Mutating a nanobody against a putative pre-16S rRNA nuclease

The target, a putative pre-16S rRNA nuclease from a candidate division WOR-3 bacterium: MIPHCWEHTILPMKKERFGRVLAVDYGKKRVGLAWSDEMRLVVTPLKAFDNDETLMQRLISLIKENNVTEVVFGIPIRMSGEEGEIAEEIREFAHELSKRVPGVVVDFFDESLTSKDAETLFRAKHGRHPVGKKDKYLVDSYSAAILLEEFLRRDEDF

The starting nanobody: QVQLVESGGGLVQAGGTLKLSCAASGSTSGINVMAWYRQAPGKQRELVASILSNGRSKYADSVKGRFTISKDNAENTLYLRMNSLKPEDTAVYYCKAEELSYDSYADYWGQGTQVTVSS

Computed backbone of the complex, before any changes:
């Protein structure tokens, strides 16, 4: 019987999970953002970015300037199976990002695994429904934060 | 603006104890994470311990069971009690405060305090 010493060898790799995790809720028009502290104890929503030609460079700068060591992209799944176009765009963008920030782990997280709703969180915090562009950016940020909280919870259960 | 001033460093023999302090002043109401980092000569700065304003904390594996992070919210002072010190704990220790909010994220650093552990 093979001994379980490989589990103890893996422990040094878990120690390499210090540094911020950046969660990206990639949308066609806007990109929701959230990150953790460097010990991965708390999640904070960040101001969302527009999805335009500056997005890649802005993300690279955020990652390099703030000791981000892992980026997780949400992958949407639809019951109709129509995730192909946006999911392919996400994977292509994430692949390009991973090439530009070597040493940063780039992961995906199935958004169907989240139990919380960003609009529900918005209503709970603000006492109203989101209206207009500013509120939509904040909802996008909350969505990224919910994604990251779920991702970190599953990572802790490892 | 937040200013951080570390103190309590010094020379100590292996197995000894030190208590570092970091006094925070200025506009501190937005600070929600504080941490200790250290940097040994020729090495990258590394995270030692973090604490949230609610007292929840986490430690690097290399210091678990030996170091204790704490915060006096009334005095706005962060502490690091270091027991069972080893020569590899020799470093400049830095206090960090983080302001993490939706449209404002800022880090504040102290100037550091030297800890030297002799064998």
């Amino acid at each position: 019987m093979i001994p379980h010493c490989w589990e103890h060898t893996i422990l040094p790799m878990k120690k390499e999970r210090f540094g911020r995790v950046l969660a990206v809720d990639y949308g066609k028009k806007r990109v929701g953002l959230a990150w953790s502290d460097e010990m991965r104890l708390v999640v904070t929503p960040l101001k969302a970015f527009d999805n335009d030609e500056t997005l890649m460079q802005r993300l690279i700068s955020l990652i390099k300037e703030n000791n981000v060591t892992e980026v997780v992209f949400g992958i949407p799944i639809r019951m109709s199976g129509e995730e192909g176009e946006i999911a392919e765009e996400i994977r292509e963008f994430a692949h390009e990002l991973s090439k530009r920030v070597p040493g940063v782990v780039v992961d995906f997280f199935d958004e169907s695994l989240t139990s919380k709703d960003a609009e529900t969180l918005f209503r709970a915090k603000h006492g109203r429904h989101p209206v207009g562009k500013k509120d939509k950016y904040l909802v996008d940020s909350y969505s990224a934060a919910i994604l990251l909280e779920e991702f970190l919870r599953r990572d802790e259960d490892f | 603006q937040v200013q951080l001033v570390e103190s309590g460093g010094g020379l100590v023999q292996a197995g000894g104890t030190l208590k570092l302090s970091c006094a925070a002043s200025g506009s501190t109401s937005g600070i929600n994470v504080m941490a200790w980092y250290r940097q040994a000569p020729g090495k990258q700065r590394e995270l030692v311990a973090s604490i949230l304003s609610n007292g929840r904390s986490k430690y690097a594996d290399s210091v678990k069971g030996r170091f204790t992070i704490s915060k006096d919210n009334a005095e706005n002072t962060l502490y690091l009690r270091m027991n069972s010190l080893k020569p590899e704990d020799t470093a400049v220790y830095y206090c960090k405060a983080e302001e993490l909010s939706y449209d404002s994220y800022a880090d504040y650093w102290g100037q550091g305090t030297q800890v030297t552990v002799s064998s």

The site spans target strand residues R20, W35, V42, T44 and P45, loop residues including D37, E38, M39, L41, L46 and K47, and helix residues such as L138 and S141. Numbering runs sequentially along each chain, not by an antibody scheme.

Every structure and binding outcome here is a computed prediction, and none comes from an experiment. Each design is compared with the parent sequence, meaning the best one so far. Mutations are always in the nanobody.

1. What happens with S to R at position 101 and Y to G at position 102? In CDR3, S101 grazes the target, while Y102 rests against target L46, K47, L138 and S141 and makes a backbone hydrogen bond with K47. Prediction: Affinity is lower, and the model finds no reliable pose. Losing the aromatic ring is a plausible cause, though the arginine may contribute.

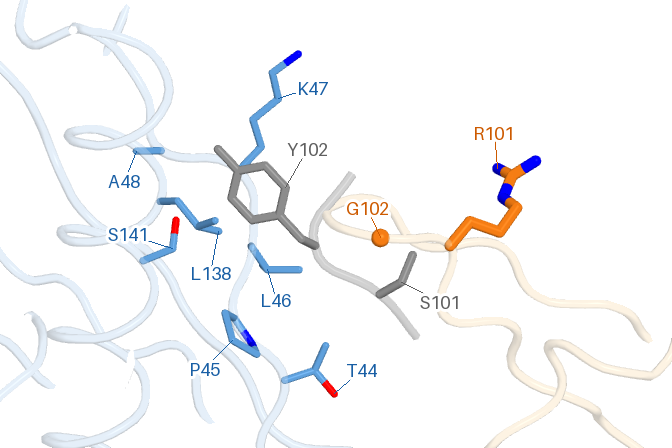
S to R at 101 and Y to G at 102, laid onto the parent's pose near target L46, K47, L138 and S141, with old side chains gray, new ones orange and target residues blue. In every panel, a dashed line is a polar contact in that particular model; the text follows the consensus of the predictions, so the two can differ.

2. How about L to V at position 52 and Y to H at position 105? L52 in CDR2 lies against target L41 and V42, and Y105 in CDR3 against target W35. Prediction: Affinity is much higher, and this becomes the parent sequence. Both smaller side chains keep the same partners. They may fit more comfortably, but the contacts do not explain the gain or say which mutation supplies it.

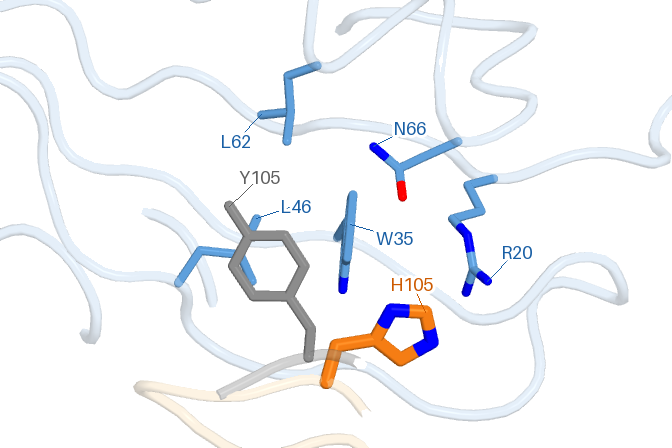
Y to H at 105, with target W35, R20 and N66.

3. What does R to Y at position 56 do? This CDR2 arginine hydrogen-bonds to the backbone of target L41. Prediction: The mutation diminishes binding. Tyrosine only brushes L41, so the lost hydrogen bond is the likely cost. Arginine's long, flexible side chain is well suited to reaching a backbone carbonyl.

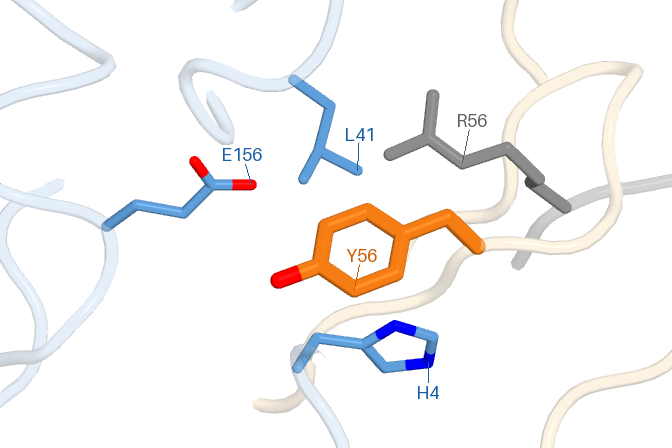
R to Y at 56, with target L41 and E156.

4. What follows from S to Y at position 50 with R to S at position 56? In CDR2, S50 sits against target M39, and R56 bonds to the backbone of target L41. Prediction: Affinity falls sharply, with no dependable pose. Tyrosine may crowd M39 while serine is probably too short to replace the arginine's bond, and the two effects cannot be separated.

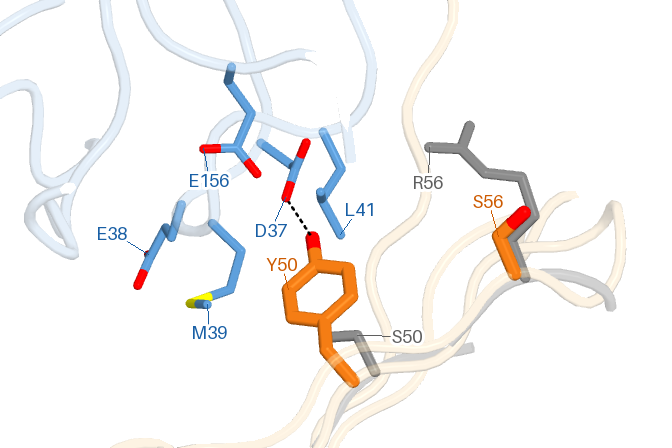
S to Y at 50 and R to S at 56, with target M39, L41 and E156.

5. And V to Y at position 52? The valine nestles against target L41 and V42. Prediction: Binding is greatly diminished, and the complex has no convincing pose. This nonpolar spot accepts leucine or valine but probably lacks room for an aromatic ring.

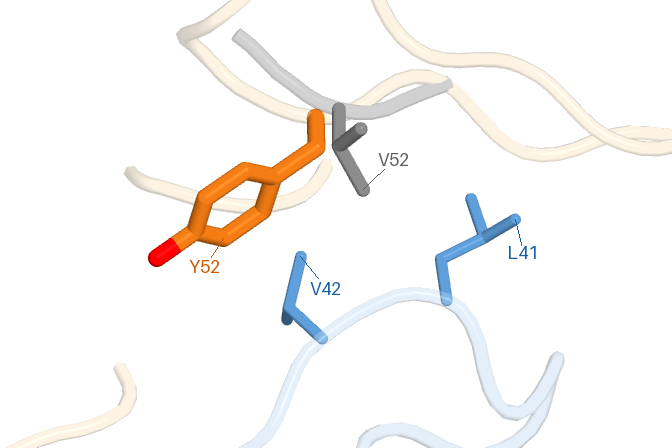
V to Y at 52, with target L41 and V42.

6. What about N to F at position 32? This CDR1 asparagine has no consistent contact with the target. Prediction: Affinity is lower. Phenylalanine finds no lasting partner either, and nanobody L100 loses its contact with target D37. The effect may be indirect, through a shift in the loops.

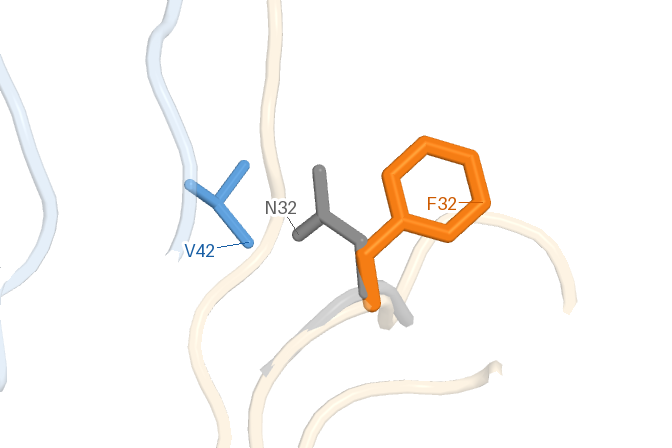
N to F at 32, with target V42.

7. How does the nanobody take K to A at position 58 and L to W at position 100? K58 in CDR2 touches target M39 and L41 and hydrogen-bonds to the M39 backbone. L100 in CDR3 meets target D37 and T44. Prediction: Affinity is about the same, so the parent stays. Alanine keeps both neighbors without the bond, and tryptophan lies against target V42 and T44. Nanobody D61 gains contact with target E16, while Y102 leaves target P45. Gains and losses may cancel.

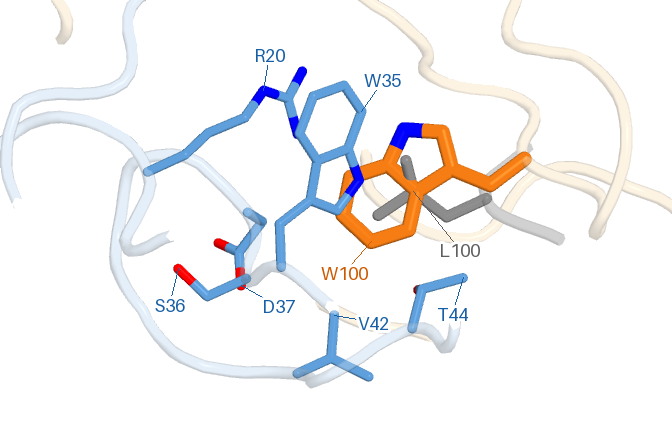
L to W at 100, with target D37, V42 and T44.

8. What comes of V to L at position 52, L to D at position 100 and H to R at position 105? V52 contacts target L41 and V42, L100 contacts target D37 and T44, and H105 contacts target W35. Prediction: Binding barely changes, and the parent is kept. Positions 52 and 105 retain their partners. D100 forms a salt bridge with target R20 and a hydrogen bond to target W35, but nanobody Y102 loses its backbone bond with target K47. Any benefit from the new charge pair may be offset elsewhere.

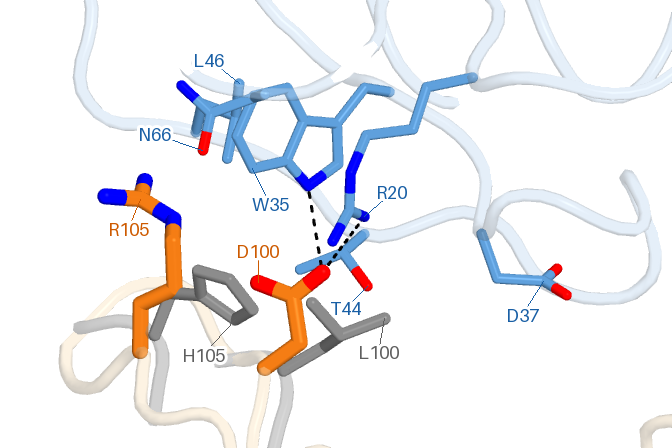
L to D at 100 and H to R at 105, with target R20, W35 and T44.

9. Does Y to H at position 59 make a difference? This CDR2 tyrosine only skims target F18 and M39. Prediction: The mutation boosts binding and joins the parent sequence. Histidine just brushes target E16 and M39, and the backbone bond between nanobody Y102 and target K47 disappears. These contacts offer no clear reason for the improvement.

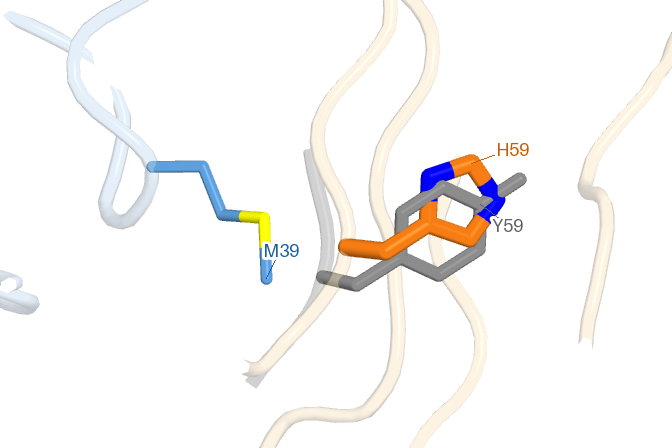
Y to H at 59, with target M39.

10. What is the effect of S to N at position 57 and E to N at position 98? S57 in CDR2 grazes target L41, and E98 in CDR3 forms a salt bridge with target R20. Prediction: Affinity is much lower. Each asparagine makes only glancing contact. Nanobody R56 also loses a salt bridge with target E156, though V33 picks up target V42. Taking the acidic partner away from R20 is a likely cause.

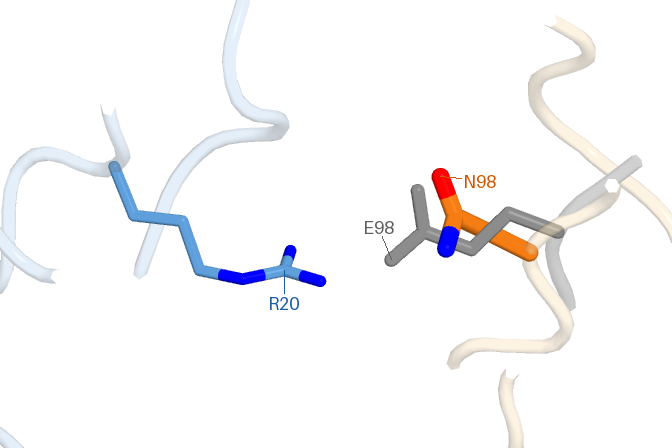
E to N at 98, with target R20.

11. Where does D to Y at position 107 lead? This CDR3 aspartate pairs with target R20 in the starting design but has no stable contact in the current parent. Prediction: Affinity is essentially unchanged, and the mutation is not kept. Tyrosine lies against R20 and hydrogen-bonds to it, but nanobody E98 now sits close to target E38. Repulsion between those acids may offset the new contact.

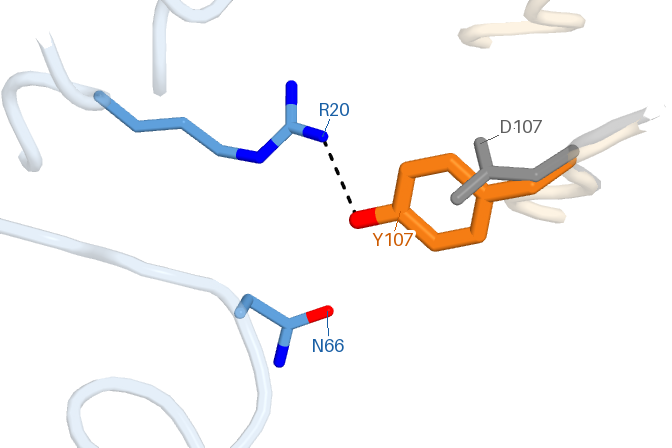
D to Y at 107, with target R20 and N66.

12. What if the mutation is S to R at position 50? The serine is tucked against target M39. Prediction: Binding drops steeply, and no trustworthy pose emerges. Target D37 and E38 are nearby, but any attraction to arginine is apparently outweighed by its bulk. Together with design 4, this suggests that position 50 has little space.

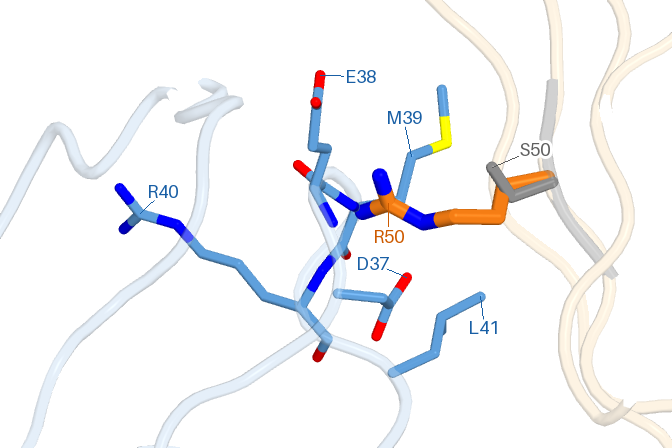
S to R at 50, laid onto the parent's pose near target D37, E38 and M39.

13. How does E to F at position 98 fare? The glutamate is paired with target R20. Prediction: Affinity is far lower. Phenylalanine rests against target E38 and cannot make the salt bridge. Nanobody K96 is no longer near the like charge of R20, but that relief seems too small to make up for leaving R20 without an acid.

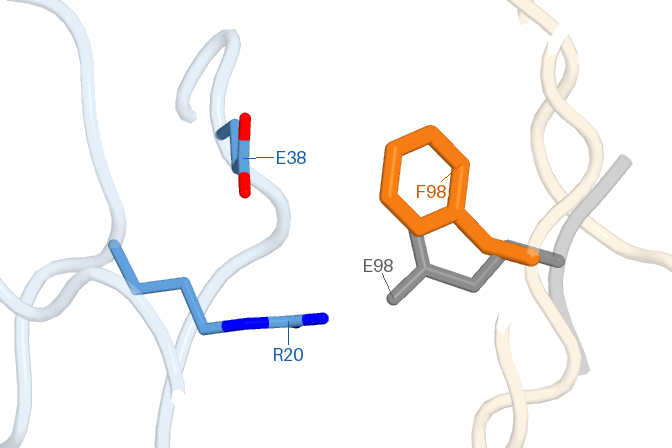
E to F at 98, with target R20 and E38.

14. What about E to N at position 98 together with D to Y at position 107? E98 holds the salt bridge to target R20, while D107 has no regular partner. Prediction: The pair strongly diminishes binding, leaving no reliable pose. Tyrosine alone is neutral in design 11, which points to the loss of E98. A hydrogen bond from tyrosine apparently cannot replace a negative charge beside R20.

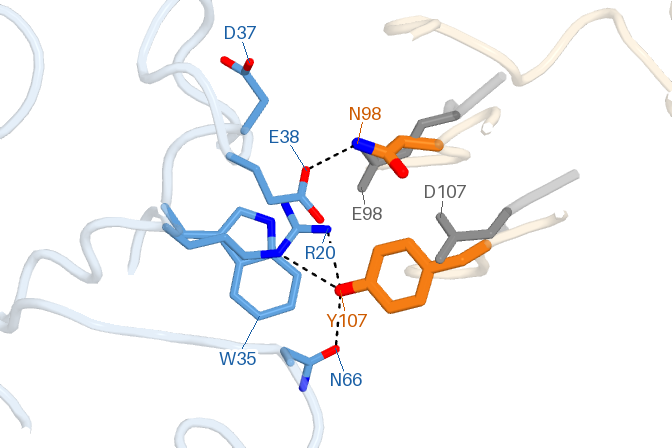
E to N at 98 and D to Y at 107, with target R20, E38 and N66.

15. What results from S to N at position 57, L to D at position 100 and D to Y at position 107? S57 skims target L41, L100 touches target W35, D37 and T44, and D107 lacks a steady contact. Prediction: Affinity holds about level, and the parent stands. N57 stays peripheral, D100 bridges to target R20 and hydrogen-bonds to W35, and Y107 hydrogen-bonds to target R20 and N66. With nanobody E98 still present, a second acid for R20 may add little.

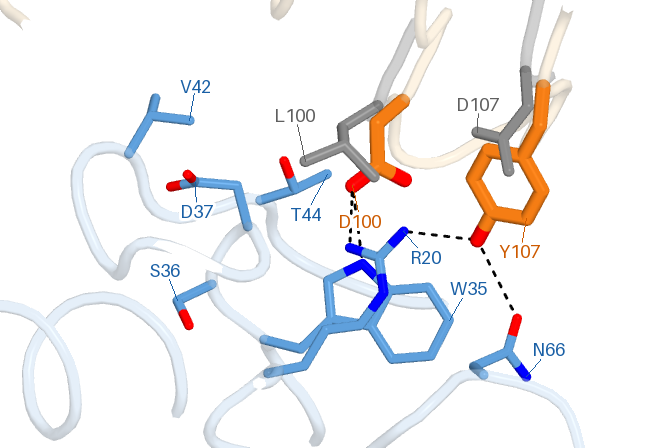
L to D at 100 and D to Y at 107, with target R20, W35, T44 and N66.

16. What do N to W at position 32 and L to G at position 100 do? N32 lightly touches target T44, and L100 lies against target W35, D37 and T44. Prediction: Binding is much as before, so neither mutation is kept. Glycine gives up the leucine's contacts, while tryptophan settles against target V42, V43 and T44. CDR1 may be making up for what CDR3 loses, perhaps using space that is unavailable to phenylalanine in design 6.

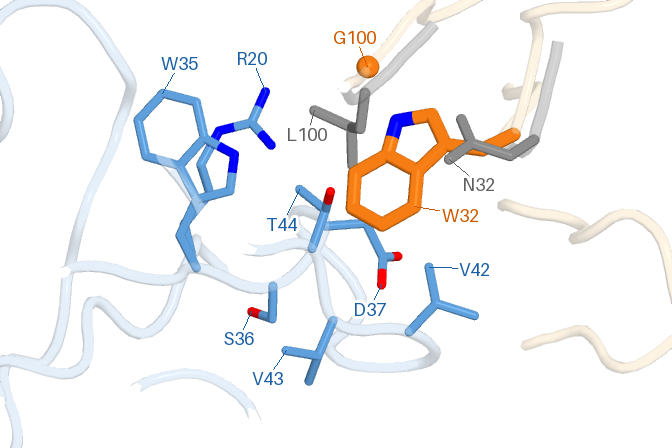
N to W at 32 and L to G at 100, with target W35, V42, V43 and T44.

17. What happens with E to N at position 98, L to D at position 100 and D to Y at position 107? E98 pairs with target R20, L100 contacts target W35, D37 and T44, and D107 has no lasting partner. Prediction: Affinity is higher, and all three mutations enter the parent sequence. D100 takes over the R20 salt bridge, N98 hydrogen-bonds to target E38, and Y107 lies against and bonds to target R20 and N66. Nanobody Y102 regains its bond with target K47, while Y37 loses its bond to E38. Design 14 differs only in lacking D100, so the aspartate is what rescues this combination. Moving the acid probably keeps R20 paired while placing a neutral residue beside E38.

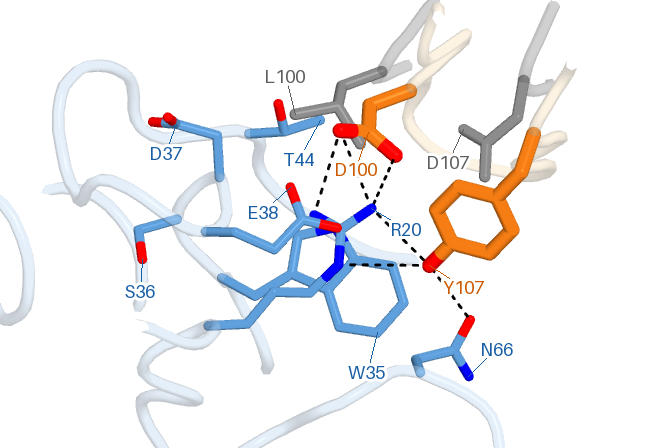
L to D at 100 and D to Y at 107, with target R20, T44 and N66.

18. How about S to F at position 57, D to N at position 100 and Y to M at position 102? S57 grazes target L41, D100 pairs with target R20 and touches T44, and Y102 contacts target L46, K47, L138 and S141. Prediction: Affinity is far lower. F57 hardly engages L41, and N100 keeps T44 but loses the salt bridge. M102 touches target P45, L46, K47 and L138, without the S141 contact or the K47 backbone bond. An unpaired R20 fits the earlier losses, but the missing ring may matter too.

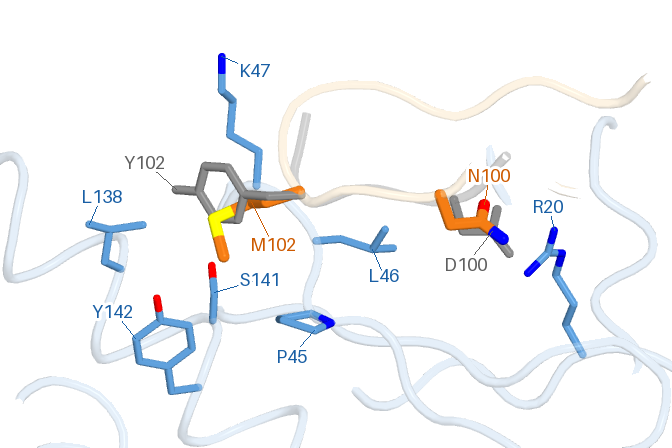
D to N at 100 and Y to M at 102, with target R20, L46, K47, L138 and S141.

Design 17 is the best overall, with a confidently modelled interface and much higher predicted affinity than the start. It carries V52, H59, N98, D100, H105 and Y107.

Its sequence: QVQLVESGGGLVQAGGTLKLSCAASGSTSGINVMAWYRQAPGKQRELVASIVSNGRSKHADSVKGRFTISKDNAENTLYLRMNSLKPEDTAVYYCKANEDSYDSHAYYWGQGTQVTVSS

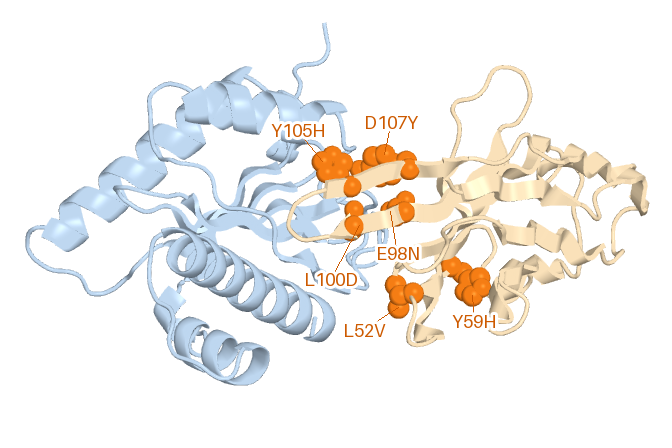
The final complex, with the target pale blue, the nanobody pale orange and the side chains that differ from the start as orange spheres.

The predictions favor, above all, an acidic partner for target R20, at nanobody position 98 or 100. Every design with neither fares much worse. The preferred arrangement is D100 with a neutral N98 beside target E38 and Y107 against target R20 and N66, while nanobody K96 pairs with E38.

Against target M39, L41 and V42, the predictions favor a small residue at position 50, a compact aliphatic one at 52, and an arginine at 56 to reach the L41 backbone. Bulky side chains at 50 and aromatic ones at 52 are best avoided. Y102 looks worth keeping against target L46, K47, L138 and S141, although it is never mutated alone. Histidine is favored at 59 for unclear reasons, and at 105, beside target W35, only as part of a pair with V52. Extra contacts by themselves, like those of Y107 alone, need not raise predicted affinity.